# Fitting a minibinder around a phenylalanine on an MmcQ/YjbR protein

A phenylalanine sits on a helix of the target, an MmcQ/YjbR family DNA-binding protein from Cellulosilyticum, with a methionine one turn away. An 86-residue minibinder was modelled against this patch and then mutated. All structures and effects here came from comparing computer predictions, and none was measured.

Target: MIPREAIKEFCLTLPGAYLDYPFDEEWQALRIRENHKSFAFIFKHQGKLYVNVKCEPLKAQFLREMYLQIIPGYHMNKKHWNSIVVDEDLSEGLLWQLIKESHELVYPKKKVKKNE

Starting binder: MKKKKEDKVDEELVKRAGKVVEKLAEKLAKKQGPKEYKKLEKKFIKKVDKVLAEELKEGKKNNLYKLINKLVKLLKELEDEVEKER

Backbone model:
């Protein structure tokens, strides 16, 4: 089973990542310094560890159909967010990939607006 | 589960991915009406079957997530076609 600390540490390796606690010490929000938006939430609910991640809507639906651990986002917009149940059967590689993709979606897009 | 040779498990997941992509494609294509829906779906399913056949032939070397990404890409292409038919 992937421990919460490992998930937090992986998230913090991503560009601009920082840890915040929007409610209490149980809900860990992983945010991006550049825009202060969250790309992951780590929390426990009813004895289970969850990670909320943002996902492109078609892919989010696909993933929910493919994996028992992936369900509509808990306390989030369900079209763009999934909740991942971190159980013994969850692939570590899958989790890292989903977190990285969420970070990519949330990270400010580099655009040459006006010689910045 | 271990990552070793799990062709039976991976094969079932590959087939499940195929069913999921077809289910989602049907939802997207229904926006076109009966005739265009069948035409778009038929063409799309041929593309999906080719991808799945290649994945099954390659076997356990491929990452299931990479297959999912390929199938999602096909779904996004279908979504774009549906939107252009307005």
């Amino acid at each position: 089973m992937i421990p919460r600390e490992a998930i937090k540490e992986f998230c913090l390796t991503l560009p601009g990542a920082y840890l915040d606690y929007p409610f209490d010490e149980e809900w860990q929000a992983l945010r991006i310094r550049e825009n202060h938006k969250s790309f992951a939430f780590i929390f426990k609910h009813q004895g289970k560890l969850y990670v909320n991640v943002k996902c492109e809507p078609l892919k989010a639906q696909f993933l929910r159909e493919m994996y028992l651990q992936i369900i509509p986002g808990y306390h989030m917009n369900k079209k763009h967010w999934n909740s991942i149940v971190v159980d013994e059967d969850l692939s570590e590689g899958l989790l890292w990939q989903l977190i990285k993709e969420s970070h990519e979606l949330v990270y400010p897009k580099k655009k040459v607006k006006k010689n910045e | 589960m271990k990552k070793k040779k799990e062709d039976k498990v991976d094969e079932e997941l590959v087939k499940r991915a195929g069913k999921v992509v077809e289910k989602l494609a049907e939802k997207l294509a229904k926006k076109q009406g009966p005739k265009e829906y069948k035409k778009l779906e038929k063409k799309f399913i041929k593309k999906v079957d080719k991808v799945l056949a290649e994945e099954l032939k390659e076997g356990k070397k491929n990452n299931l997530y990479k297959l999912i990404n390929k199938l999602v890409k096909l779904l996004k292409e279908l979504e774009d076609e549906v939107e252009k038919e307005r």

The binder's first and third helices enclosed the target's Phe62 and Met66. On the third helix, the binder's Tyr65 reached toward target Leu94 and Leu98, while its Asn69 hydrogen-bonded to target Lys59.

Every mutation was in the binder. Each mutant was built on and compared with the reference, the best design up to that point.

## 1. Positions 20 and 23

With valine 20 changed to isoleucine and lysine 23 to asparagine, predicted affinity was about the same. Ile20 covered the target's Phe62, Glu65 and Met66, as valine had. Asn23 gave up the salt bridge to target Glu65, suggesting that this bridge was dispensable, unless isoleucine compensated. The starting design remained the reference.

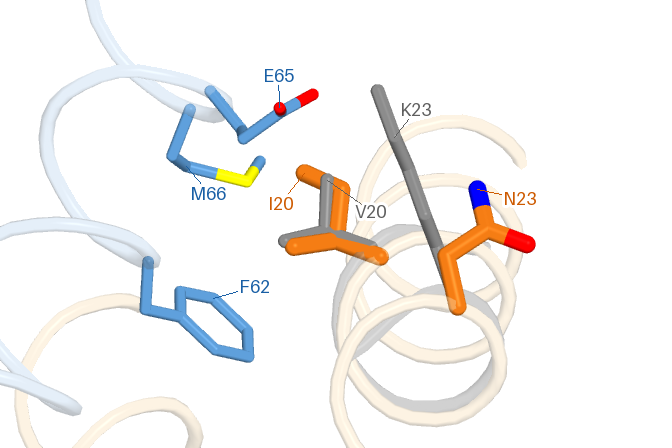
Valine 20 to isoleucine and lysine 23 to asparagine near target Phe62, Glu65 and Met66, with old side chains gray, new ones orange and target residues blue. Each close-up shows one of several predicted models, with close polar atoms joined by dashes; the text counts only contacts that most of the models share.

## 2. Positions 21 and 79

Against the reference, valine 21 to isoleucine with glutamate 79 to asparagine was predicted to make a poorer binder. Asn79 removed a negative charge near target Glu56, which would ordinarily help, and Ile21 still touched target Phe62. However, the binder's Ala17 lost Phe62 and its Tyr65 lost target Lys59. The larger isoleucine may have nudged the helices out of place.

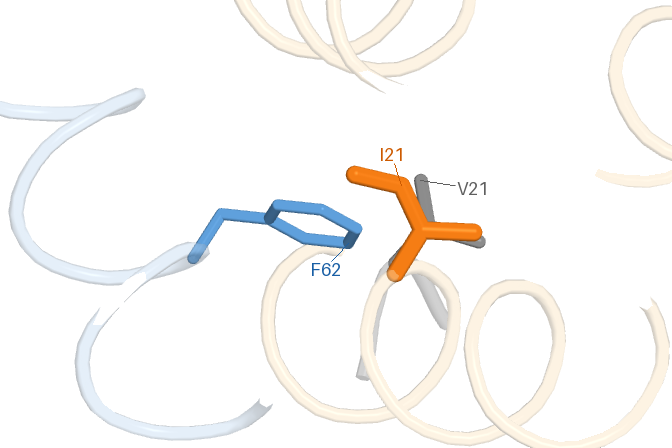
Valine 21 to isoleucine beside target Phe62.

## 3. Positions 17 and 69

My read on alanine 17 to phenylalanine with asparagine 69 to threonine: probably a large loss in predicted affinity. Phe17 met the same target residues as alanine, Phe62 and Met66, with far more bulk to accommodate. Thr69 only grazed target Lys59, losing the hydrogen bond. Crowding, the missing bond or both could have been responsible.

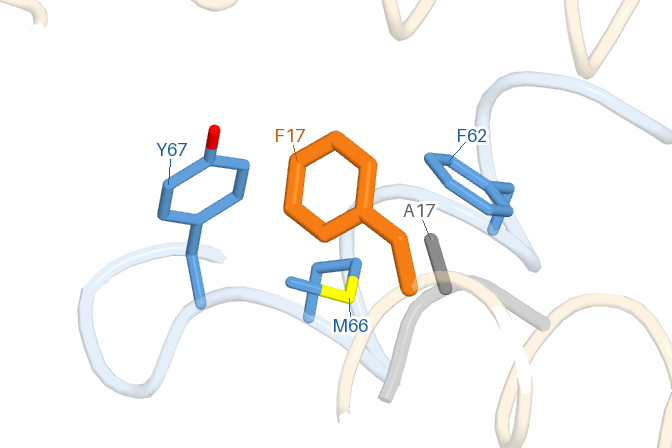
Alanine 17 to phenylalanine near target Phe62, Met66 and Tyr67.

## 4. Positions 16 and 76

Once arginine 16 became lysine and lysine 76 became isoleucine, predicted affinity was higher. Lys16 kept arginine's hydrogen bond to the backbone of target Glu65 and its contact with Met66. Ile76 stayed against target Glu56 but left Leu58, and the binder's Leu64 picked up target Tyr67. That added nonpolar contact may have helped, though neither mutation could be credited alone. This mutant became the reference.

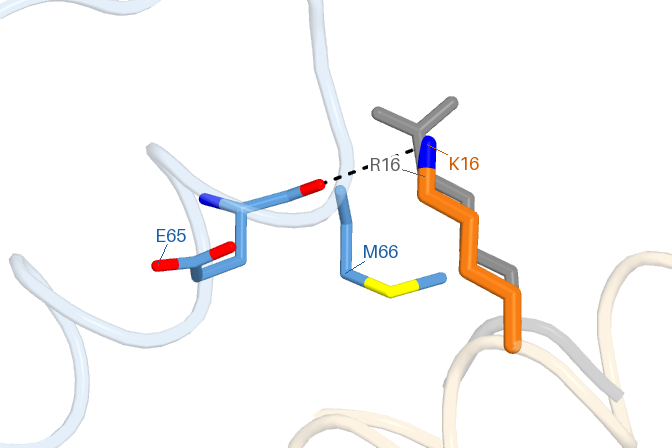
Arginine 16 to lysine beside target Glu65 and Met66.

## 5. Positions 6 and 64

Glutamate 6 to phenylalanine with leucine 64 to glutamine was predicted to weaken binding. Phe6 brought a previously idle loop position against target Asp89 and Ser91. Gln64 hydrogen-bonded to target Tyr67 but lost leucine's contact with Met66. The new interactions perhaps failed to repay the loss of a greasy side chain beside the methionine.

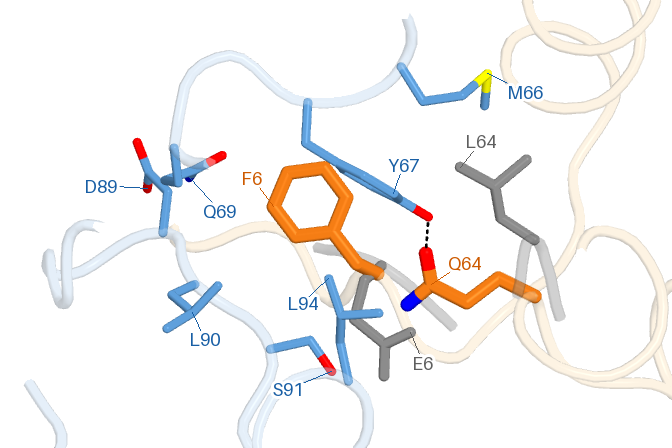
Leucine 64 to glutamine and glutamate 6 to phenylalanine, with target residues including Met66, Tyr67, Asp89 and Ser91.

## 6. Positions 65 and 69

For tyrosine 65 to asparagine with asparagine 69 to glutamine, the likely result was a steep drop in predicted affinity. The tyrosine had lain against target Leu63, Leu94, Gln97 and Leu98 and hydrogen-bonded to Glu101. Asn65 kept Gln97 and bonded to target Lys59, while Gln69 switched from Lys59 to Glu101. The polar partners were thus still served, but the leucines lost their aromatic cover, a plausible cost.

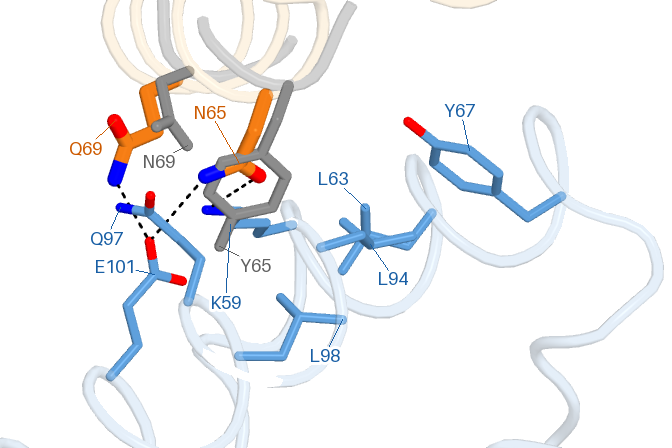
Tyrosine 65 to asparagine and asparagine 69 to glutamine among target Lys59, Leu63, Leu94, Leu98 and Glu101.

## 7. Positions 16 and 23

With lysine 16 changed to glutamine and lysine 23 to alanine, affinity was expected to be lower. Gln16 preserved the backbone hydrogen bond to target Glu65, but Ala23 could not form the salt bridge. Mutant 1 had tolerated losing that bridge, so removing both positive charges near the glutamate may have been the problem.

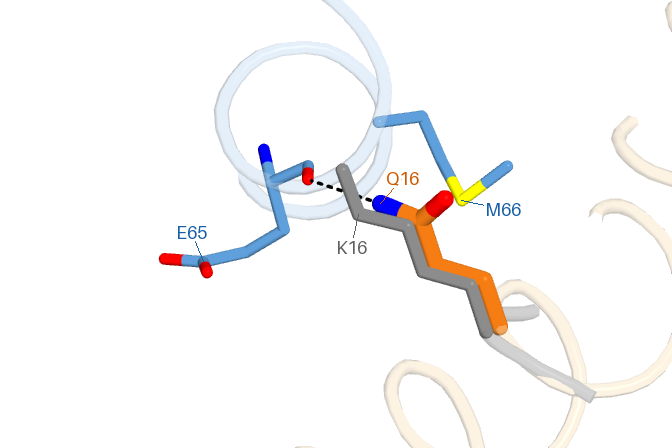
Lysine 16 to glutamine beside target Glu65 and Met66.

## 8. Positions 68 and 71

Relative to the reference, isoleucine 68 to threonine with leucine 71 to glutamine was predicted to leave a much poorer binder. The complex could no longer be modelled reliably. Ile68 had nestled among target Phe62, Leu63, Met66 and Tyr67, and Leu71 had flanked Phe62. Polar groups are costly to bury, and probably suited this oily centre badly.

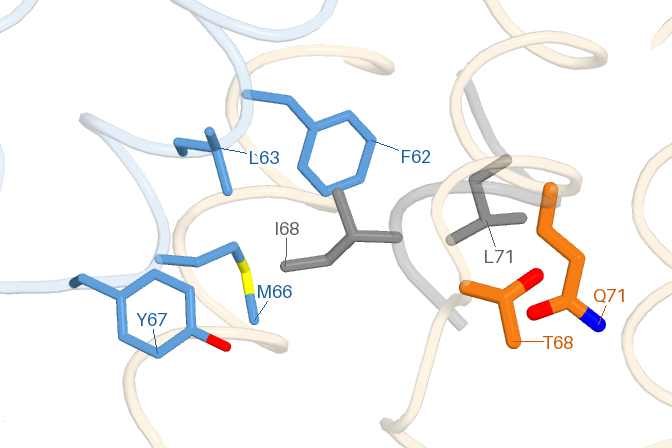
Isoleucine 68 to threonine and leucine 71 to glutamine, overlaid on the earlier pose beside target Phe62, Leu63, Met66 and Tyr67.

## 9. Positions 6 and 24

My reading of glutamate 6 to tyrosine with leucine 24 to glutamine: probably no real difference in predicted affinity. Like glutamate, Tyr6 found no lasting partner. Leu24 had rested against target Gln61 and Phe62, which Gln24 only brushed. Position 24 seemed to be a forgiving part of the rim. The reference was kept.

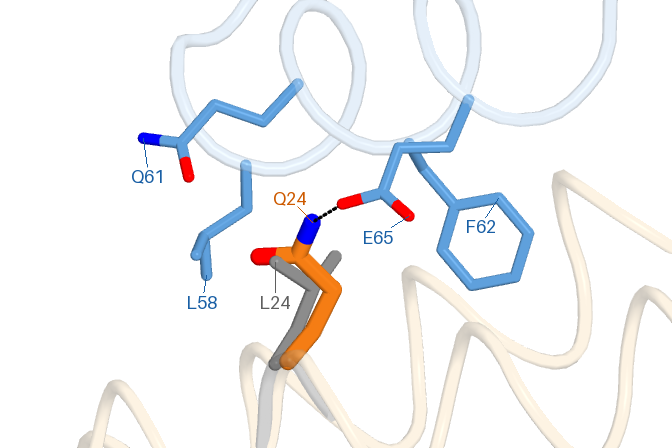
Leucine 24 to glutamine near target Leu58, Gln61, Phe62 and Glu65.

## 10. Positions 6 and 69

Once glutamate 6 became methionine and asparagine 69 became glutamine, predicted affinity was far lower. No trustworthy binding arrangement emerged. Glu6 had no regular contact to lose, whereas Asn69 had bonded to target Lys59. Together with mutants 3 and 6, this suggested that asparagine's exact reach mattered, although position 69 was never changed alone.

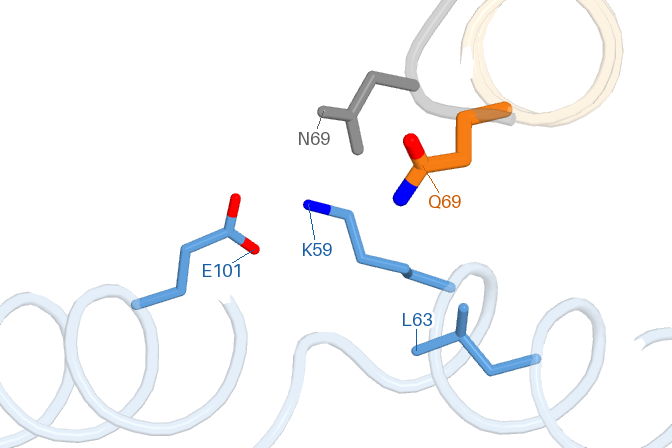
Asparagine 69 to glutamine, overlaid on the earlier pose near target Lys59, Leu63 and Glu101.

## 11. Positions 6 and 17

Glutamate 6 to glutamine with alanine 17 to methionine was predicted to bind less well than the reference. Gln6 remained unengaged, and Met17 kept alanine's target neighbours, Phe62 and Met66. Elsewhere, the binder's Leu64 lost target Tyr67, and its Tyr65 lost target Leu63 and Leu98. As in mutant 3, bulk at position 17 may have levered the third helix away.

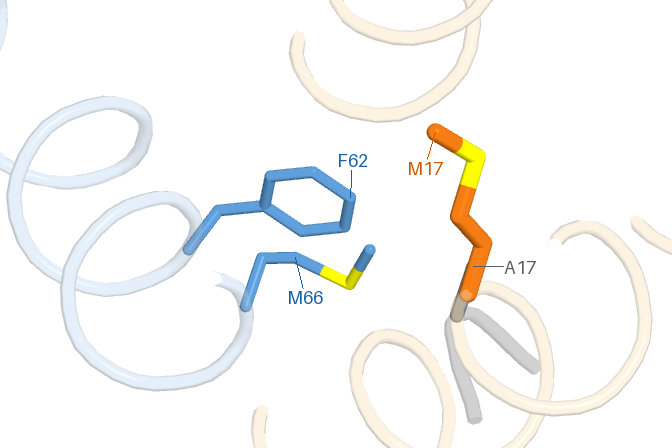
Alanine 17 to methionine against target Phe62 and Met66.

## 12. Positions 16 and 65

The forecast for lysine 16 to glutamine with tyrosine 65 to serine was probably a major loss of affinity. The binder's placement became uncertain. Glutamine removed a charge near target Glu65, and serine was too short to replace a ring spanning the target's leucines and Glu101. Echoing mutant 6, this pointed toward the tyrosine as an anchor.

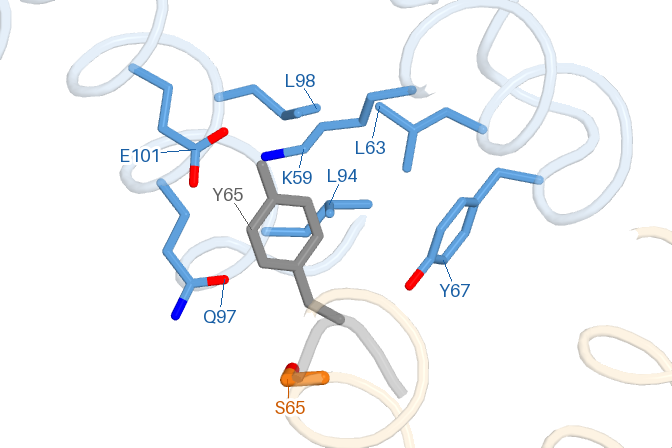
Tyrosine 65 to serine, overlaid on the earlier pose near target Leu63, Leu94, Leu98 and Glu101.

## 13. Positions 16 and 75

With lysine 16 changed to tyrosine and leucine 75 to tyrosine, computed affinity fell sharply. The prediction gave no dependable complex. Lys16 had bonded to the backbone of target Glu65, and Leu75 had bordered target Phe62. A rigid ring might have been hard to fit in either place.

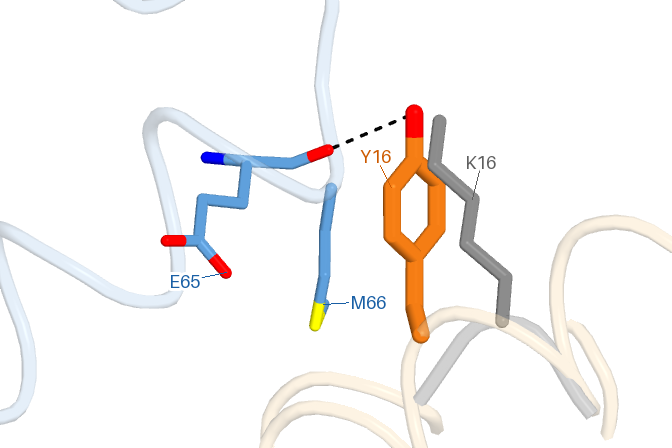
Lysine 16 to tyrosine near target Glu65 and Met66.

## 14. Positions 5 and 75

Against the reference, lysine 5 to tyrosine with leucine 75 to tryptophan was predicted to make a far weaker binder. Its position on the target was again unresolved. Lys5 had been an unengaged loop residue, so suspicion fell on position 75, where the space beside target Phe62 was perhaps too small for either tyrosine or tryptophan.

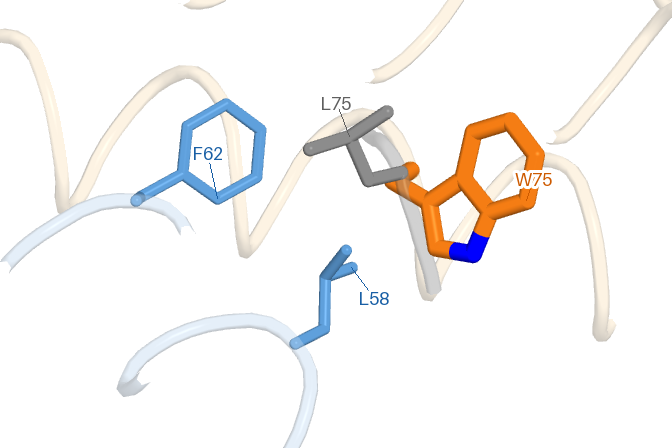
Leucine 75 to tryptophan near target Leu58 and Phe62.

## 15. Positions 13 and 20

My take on leucine 13 to lysine with valine 20 to leucine: probably a loss in predicted affinity. Position 13 only skimmed target Met66, before and after. Leu20 kept valine's contacts, but the binder's Lys23 lost its bridge to target Glu65 and its Leu24 lost target Gln61. Valine and the tolerated isoleucine both branch close to the backbone, so leucine's different shape may have displaced its neighbours.

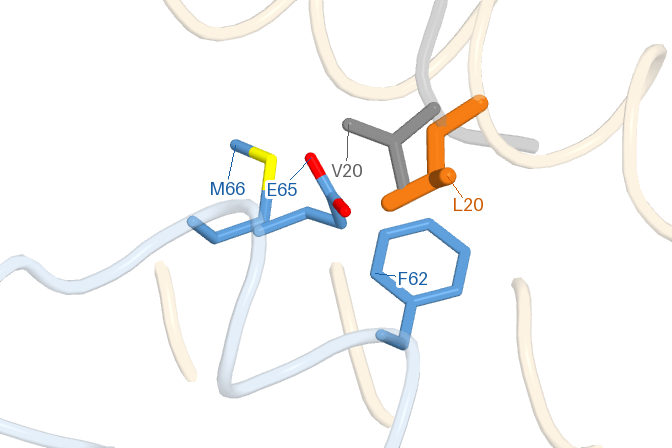
Valine 20 to leucine against target Phe62, Glu65 and Met66.

## 16. Positions 6 and 56

Once glutamate 6 became valine and leucine 56 became arginine, predicted affinity was higher. Neither position, one in a loop and the other on the binder's second helix, engaged the target consistently before or after. The contacts therefore did not explain the gain. This mutant became the reference.

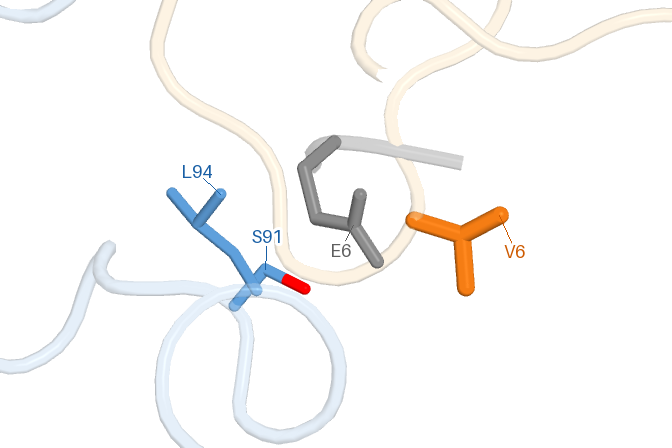
Glutamate 6 to valine, shown with target Ser91 and Leu94.

## 17. Positions 23 and 27

Lysine 23 to tyrosine with lysine 27 to arginine was predicted to leave a much poorer binder. No convincing complex was modelled. Lys23 had formed a salt bridge with target Glu65, while Lys27 had only brushed target Gln61. Since asparagine had been tolerated at position 23, added bulk seemed a likelier cause than the lost bridge alone.

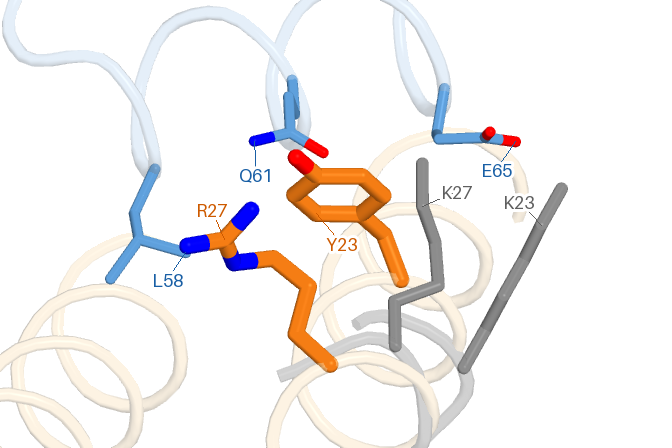
Lysine 23 to tyrosine and lysine 27 to arginine, overlaid on the earlier pose near target Leu58, Gln61 and Glu65.

## The resulting design

Mutant 16 was the best overall, with a confidently modelled interface and predicted binding far better than the start. It carried glutamate 6 to valine, arginine 16 to lysine, leucine 56 to arginine and lysine 76 to isoleucine.

Final binder: MKKKKVDKVDEELVKKAGKVVEKLAEKLAKKQGPKEYKKLEKKFIKKVDKVLAEERKEGKKNNLYKLINKLVKLLIELEDEVEKER

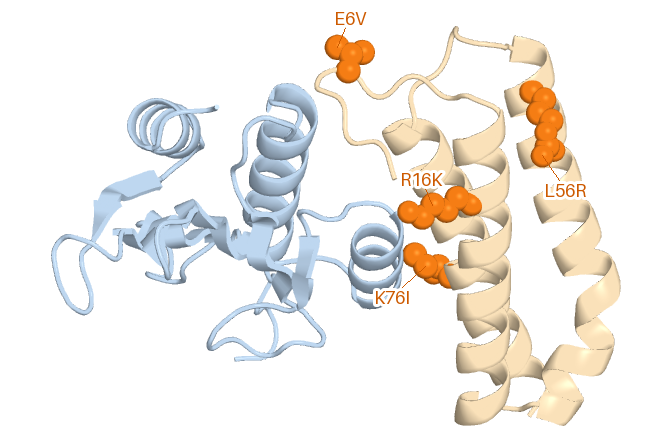
The whole final complex, with the target pale blue, the binder pale orange and side chains that differ from the start as orange spheres.

## What this target wants

Because mutations came in pairs, preferences at single positions are inferences. The predictions favored a snug, nonpolar socket around the target's Phe62 and Met66. On the binder's first helix, that meant a small alanine at 17, valine or isoleucine at 20 and valine at 21. On the third, it meant aliphatic side chains: Leu64, Ile68, Leu71, Val72 and Leu75.

Beside this socket, they favored the binder's Tyr65 covering the target's leucines and bonding to Glu101, with Asn69 reaching target Lys59. Lysine at binder position 16 suited the region around target Glu65, where keeping some positive charge appeared useful. Position 24 accepted a polar residue.

The predictions argued against enlarging positions 17 or 75, placing aromatic rings at 16 or 23, making 64, 68 or 71 polar, shrinking Tyr65 and replacing Asn69.